# Designing a minibinder for a BlaI/MecI/CopY family regulator

The target is a BlaI/MecI/CopY family transcriptional regulator from Gammaproteobacteria.

Target sequence: MSMRLSEFELEVMQLFWSQPRLSAPEAHAQLGEDKGVTYSTIKTIIDRLEKKGALQRQAKQGRTIYYQANIQPQAIQKPMLRSFIAKVFGGKRDSLLVHLMEDEPLNADDIAYLEQILEKKKKQLSDTSHSKSASKVKGVSKEKGVSKENIRLKPKES

Starting binder sequence: NNSEENKKILRLLKKLLKILKEILEEYREAAEENPDNEAAVEYYEELIFDLKQIITILKFIIASQ

This is the structural model for those sequences.
């Protein structure tokens, strides 16, 4: 289950994570009025978050419905990070790291692995820029050799 | 403990975000010359969007600890 939130949906969730419950008018008062966002927009976002399972109804007092967070930030954050790492590194190649993150907080080995990944991507960017600079001459016909190196970055194709 | 590890992870993710933004800019420039690079532009735009979400949530977790 991969829950993906818009930027504004995430802002709304942060409001609900900071308090035990809120009604739509209370959420609008705390978040929407200063940003020029209408009540109907806030209500639409709350309805979407309820349908996604991120919010749930907690109580009804008269005509007012109160909502509470149905998921915690930690429960969303780990799957998002796992999905992100899989995208960057091509699925199964990083399965050990993904498995470790499922069951435990990231540890020193996970951090070291992320550092290695960062250095690898940084080196790929530097090497790509250097290769492009080497093919900078318009008057030289040696550009034929560049066609074998036509892909600038290959994180997606490995 | 968890708070200190989360702060280390946040620092690394921010560095990765910076690198991905540099890669995206390189592909945007390349796409001006060759439209075949538009797919890479879209890929890195989505990747950066997801990473920003992860960073925002991690910042919230750290602040609430």
């Amino acid at each position: 289950m991969s829950m993906r939130l818009s930027e504004f949906e995430l802002e709304v969730m942060q409001l609900f994570w900071s308090q035990p419950r809120l009604s739509a008018p209370e959420a609008h008062a705390q978040l929407g009025e200063d940003k020029g966002v209408t009540y109907s927009t806030i209500k639409t976002i709350i309805d979407r978050l309820e349908k996604k399972g991120a919010l749930q109804r907690q109580a009804k007092q008269g005509r007012t419905i109160y909502y509470q967070a149905n998921i915690q930030p930690q429960a969303i954050q780990k799957p998002m990070l796992r999905s992100f790492i899989a995208k960057v590194f091509g699925g199964k190649r990083d399965s050990l790291l993904v498995h470790l993150m499922e069951d435990e907080p990231l540890n020193a080995d996970d951090i070291a692995y992320l550092e290695q990944i960062l250095e690898k991507k940084k080196k790929q960017l530097s090497d790509t820029s250097h290769s492009k600079s080497a093919s900078k001459v318009k008057g030289v016909s040696k550009e034929k050799g560049v066609s074998k190196e036509n892909i600038r970055l290959k994180p997606k194709e490995s | 403990n968890n708070s200190e590890e989360n702060k280390k992870i946040l620092r690394l993710l921010k560095k990765l975000l910076k690198i991905l933004k540099e890669i995206l800019e390189e592909y945007r420039e390349a796409a001006e010359e060759n439209p075949d690079n538009e797919a890479a532009v879209e890929y890195y735009e989505e990747l950066i969007f997801d990473l920003k979400q992860i960073i925002t949530i991690l910042k919230f977790i750290i602040a609430s600890q």

All structures and binding effects described here are computed, not measured.

## Round 1

Together, L47→Q and I54→L in the binder's second helix appear to compromise predicted binding. L47 packs against the target's F84, K87 and V88, whereas polar glutamine only grazes them. L54 keeps the target's M80, L81 and F84 and adds Q77 as the pose shifts. Lost hydrophobic packing at 47 is a plausible cause, though neither mutation is tested alone.

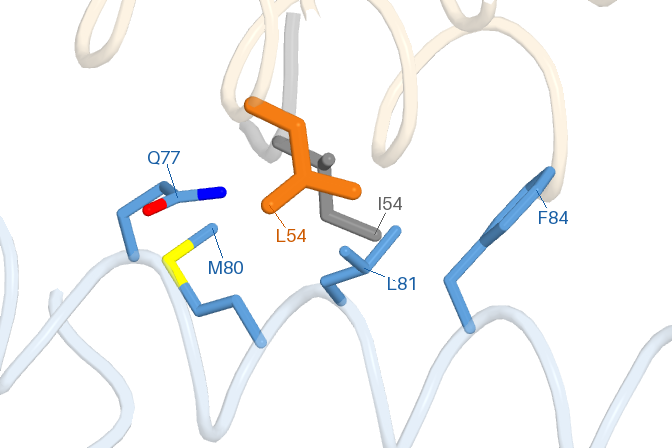
I54→L among target residues Q77, M80, L81 and F84, with the old side chain gray, the new one orange and the target's residues blue. Each close-up shows one of several predicted models, with close polar atoms joined by dashes; the discussion ignores those that don't recur across predictions.

## Round 2

With L47→M, F49→L and I61→V, the binder's modelled hold is much weaker. Methionine preserves the contacts at 47, but L49 loses the target's R4, and V61 leaves the target's Q77 and only brushes P73 and Q74. The smaller side chains may fall short of their partners.

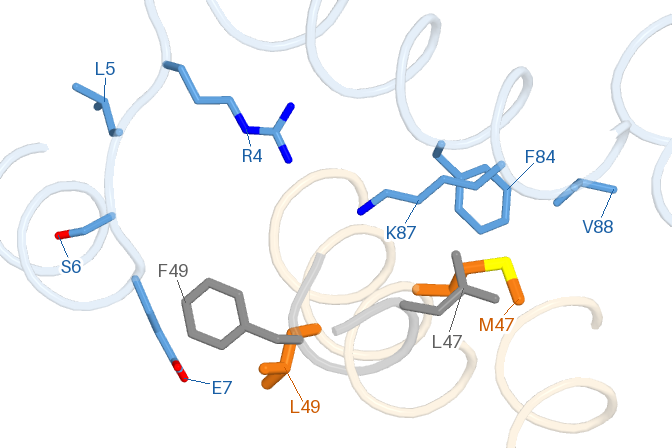
L47→M and F49→L, with target residues including R4, F84, K87 and V88.

## Round 3

L51→I renders the binder about as potent as before in the prediction. Both isomers rest on the target's F84, suggesting that this contact tolerates a change in branching. The starting sequence remains the working design.

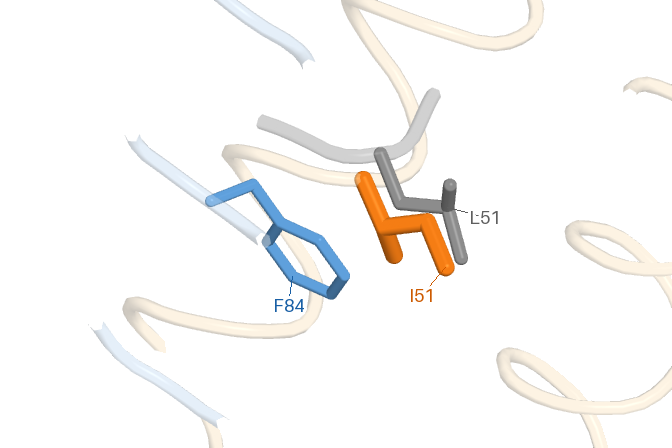
L51→I beside the target's F84.

## Round 4

D50→P brings a loss of predicted affinity. The aspartate forms salt bridges with the target's R4 and K87, while proline makes no lasting contact. Besides removing the charge, proline lacks a backbone amide hydrogen and may distort the second helix.

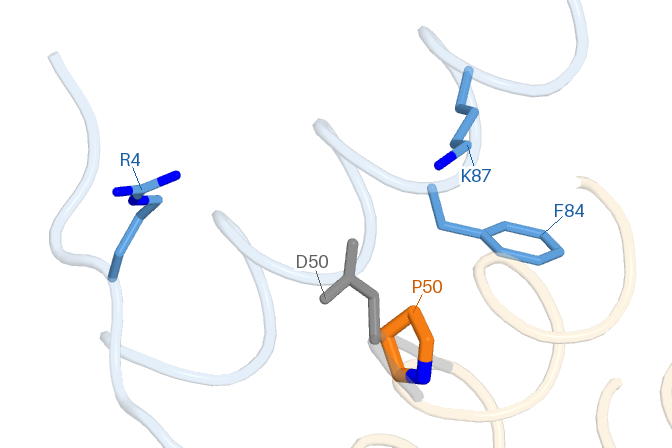
D50→P with target residues R4, F84 and K87.

## Round 5

The F60→D variant falls far below the working design in predicted binding. The phenyl ring lies against the target's Q14, W17 and P73. Aspartate retains only Q14, and its new hydrogen bond there seems a poor exchange for broad nonpolar packing.

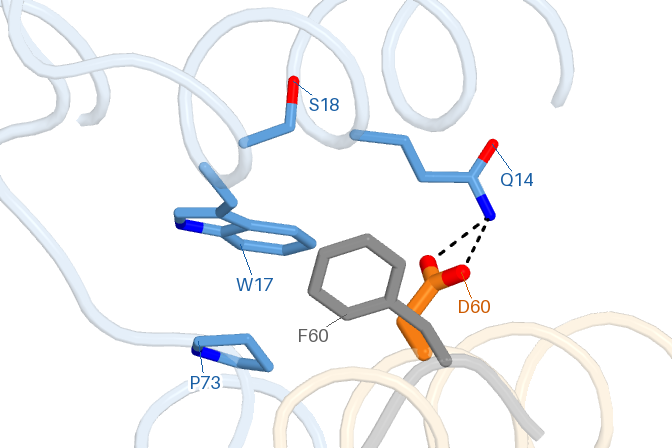
F60→D with target residues Q14, W17, S18 and P73.

## Round 6

D50→Y appears to impair binding in the model. Tyrosine packs on the target's M80 but gives up the salt bridges to R4 and K87. Since it fails as proline does, without the same backbone problem, the missing negative charge is the likely common cause.

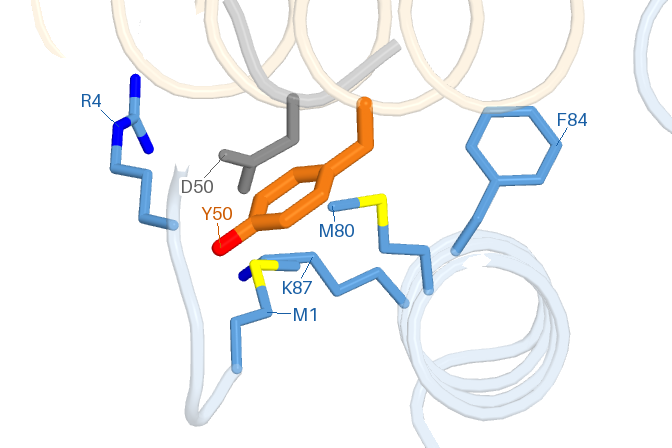
D50→Y with target residues including R4, M80 and K87.

## Round 7

In the variant with I23→M and I57→T, the predicted hold is much weaker. Position 23, in the first helix, keeps its contact with the target's L125. I57 nestles among the target's L10, P73, I76, Q77 and M80, but the smaller, polar threonine reaches only P73 and Q77. An underfilled pocket is the likelier explanation, although the pairing leaves this unproven.

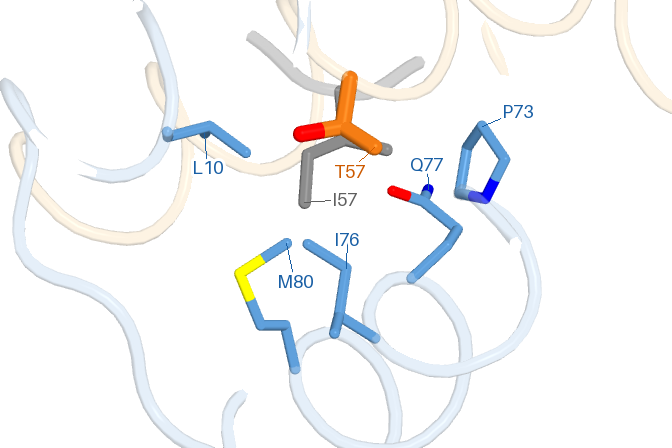
I57→T with target residues L10, P73, I76, Q77 and M80.

## Round 8

E26→K and Y43→F leave the binder's predicted potency about the same. E26 only skims the target, whereas lysine packs on its L125 and T128 and hydrogen-bonds to S129. F43 lacks the hydroxyl that bonds to the backbone of the target's K87. The effects may cancel, or both may be small. Neither mutation is kept.

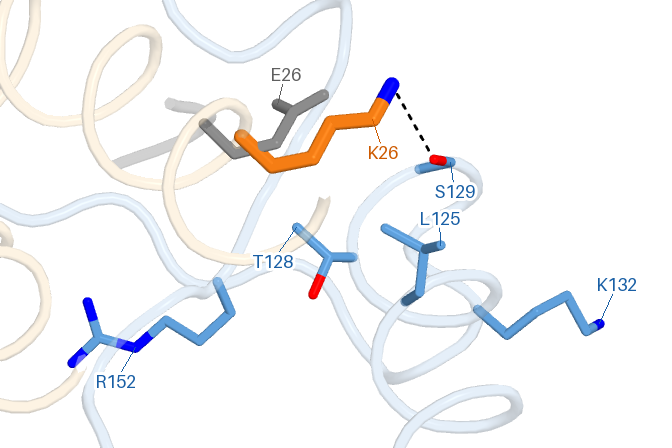
E26→K with target residues including L125, T128 and S129.

## Round 9

L16→M, I23→W and I54→F produce a large loss of predicted affinity. Originally, L16 contacts the target's F84 and L118, I23 its L125, and I54 its M80, L81 and F84. The variant cannot be placed reliably on the target, so its contacts offer no explanation. Crowding by the aromatic rings is one possibility.

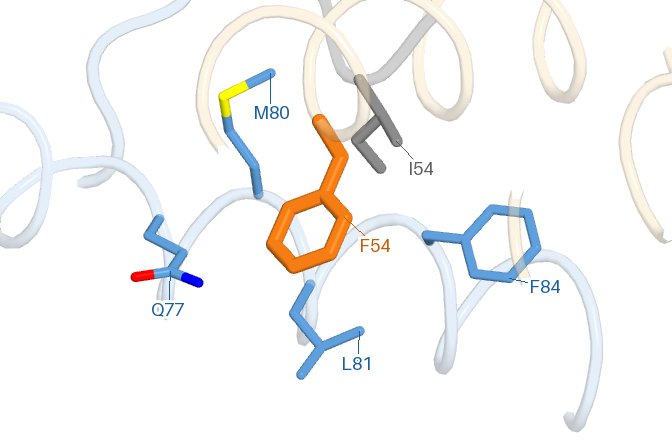
I54→F with target residues Q77, M80, L81 and F84.

## Round 10

The variant with E22→M and I61→L underperforms the working design in predicted binding. Position 22 loses a marginal contact with the target's L125. L61 keeps the target's P73 and Q74 but loses Q77, and the pose shifts. Valine also misses Q77, hinting that isoleucine's shape suits this site, though both replacements come with other mutations.

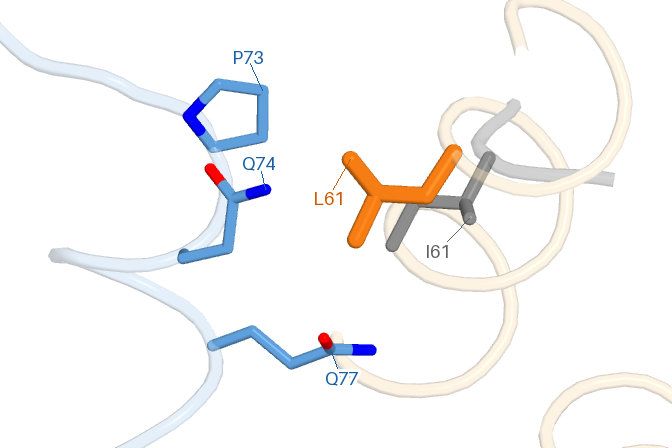
I61→L with target residues P73, Q74 and Q77.

## Round 11

L16→E and I54→M appear to compromise predicted binding severely. Glutamate loses the target's F84 and scarcely reaches L118, while M54 retains isoleucine's partners in a shifted pose. A charge on a hydrophobic face is probably costly, but methionine may share the blame.

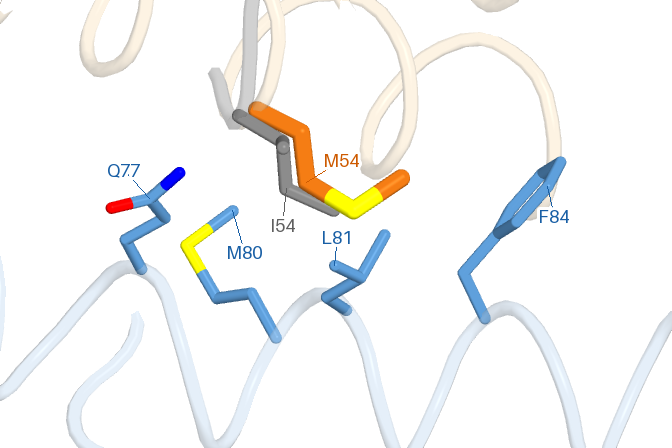
I54→M with target residues Q77, M80, L81 and F84.

## Round 12

In the I9→Q variant, the binder's modelled hold is stronger. I9, in the first helix, packs on the target's L106 and I111. Glutamine instead lies against the target's Y113 and hydrogen-bonds to it. The pose shifts, bringing the binder's L12 onto the target's D110, Y113 and L114, while contacts with L118 and L125 are lost. A directional polar bond may favor this arrangement. The variant becomes the working design.

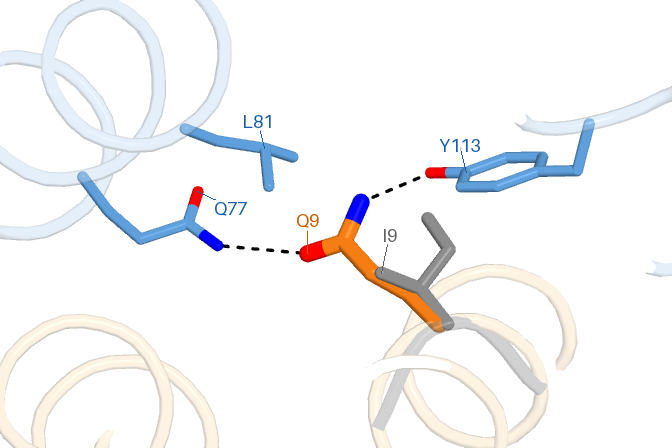
I9→Q with target residues Q77, L81 and Y113, the old binder laid onto the new pose.

## Round 13

L12→I and D36→E render the binder more potent in the prediction, and both are carried forward. I12 keeps the target's D110, Y113 and L114, and position 36 has no stable contact before or after. Nearby, the binder's K8 gains the target's Y113, and its L16 gains L100. Subtle repacking of the first helix may help, but the contacts do not show which mutation is responsible.

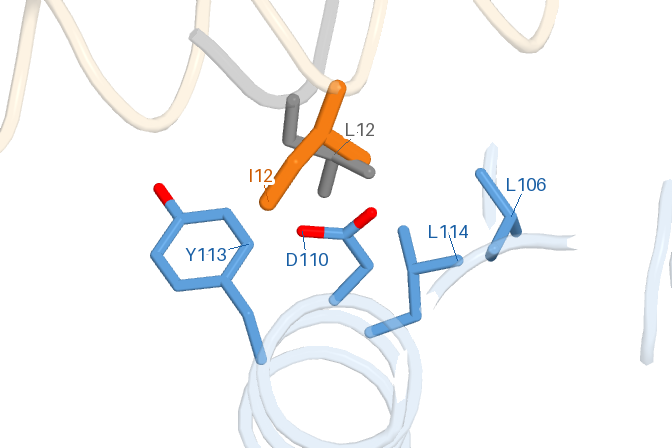
L12→I with target residues L106, D110, Y113 and L114.

## Round 14

L13→M causes a large drop in predicted affinity. Leucine packs on the target's L81, whereas methionine finds no lasting partner. The pose shifts, and the binder's Q9 loses its hydrogen bond to the target's Q77 and its packing on L81. The branched leucine may hold this stretch of the first helix in place.

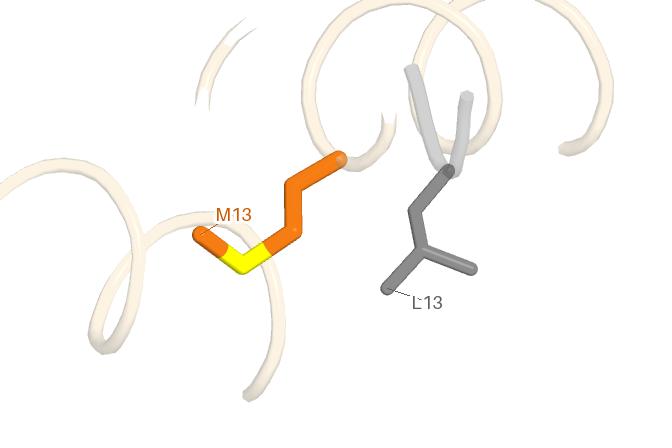
L13→M, with the old binder laid onto the new pose.

## Round 15

The variant with I19→M, E26→A and L51→A outperforms the working design in predicted binding and replaces it. I19 contacts the target's L100 and E104, while the longer methionine spans the hydrophobic L100, M101 and L106. A26 removes a negative charge near the target's D103, and A51 still touches its F84. In the shifted pose, the binder's L13 also reaches the target's F84, and its L16 reaches F89. Better packing and less repulsion could both contribute, but no mutation is isolated.

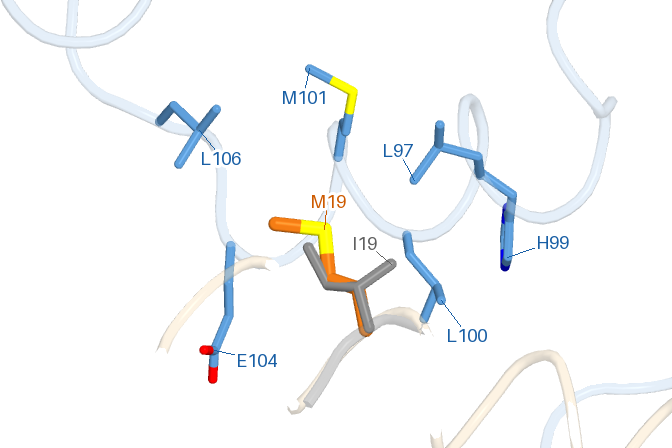
I19→M with target residues including L100, M101, E104 and L106.

## Round 16

F49→Y appears to weaken predicted binding. Tyrosine keeps the packing on the target's R4 and adds a hydrogen bond to the backbone of L5, so the contacts do not explain the loss. The working design keeps phenylalanine.

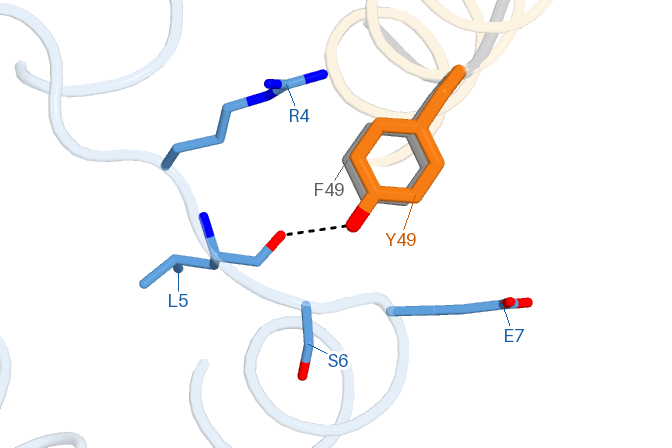
F49→Y with target residues R4, L5, S6 and E7.

## What this target wants

The best design carries I9→Q, L12→I, I19→M, E26→A, D36→E and L51→A. It is predicted to bind far better than the start, with a confidently modelled interface.

Final binder sequence: NNSEENKKQLRILKKLLKMLKEILEAYREAAEENPENEAAVEYYEELIFDAKQIITILKFIIASQ

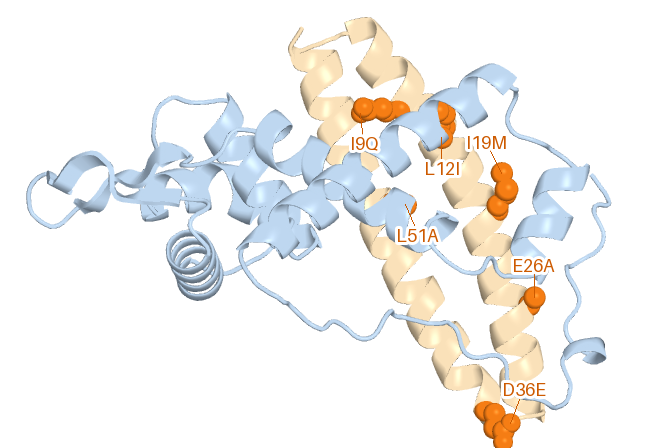
The final complex, with the target pale blue, the binder pale orange and side chains that differ from the start as orange spheres.

On the binder's second helix, the predictions favor hydrophobic side chains around one acidic residue. L47 and I54 cover the target's F84, I57 fills the pocket by L10 and I76, and F60 and I61 flank P73. D50 pairs with the target's R4 and K87, and F49 rests on R4. Single mutations support keeping F49, D50 and F60, while the evidence for 47, 54, 57 and 61 comes from combinations. Position 51 can be small.

On the first helix, they favor glutamine at 9, bonding to the target's Q77 and Y113, and leucine at 13, against L81 and F84. Nonpolar residues at 12, 16, 19 and 23 extend the interface across the target's L114, F89, M101 and L96.

The predictions argue against removing the charge at 50, putting charged or polar groups at 16, 47, 57 or 60, and assuming that similar hydrophobic residues are interchangeable. An added hydrogen bond alone does not guarantee better predicted binding.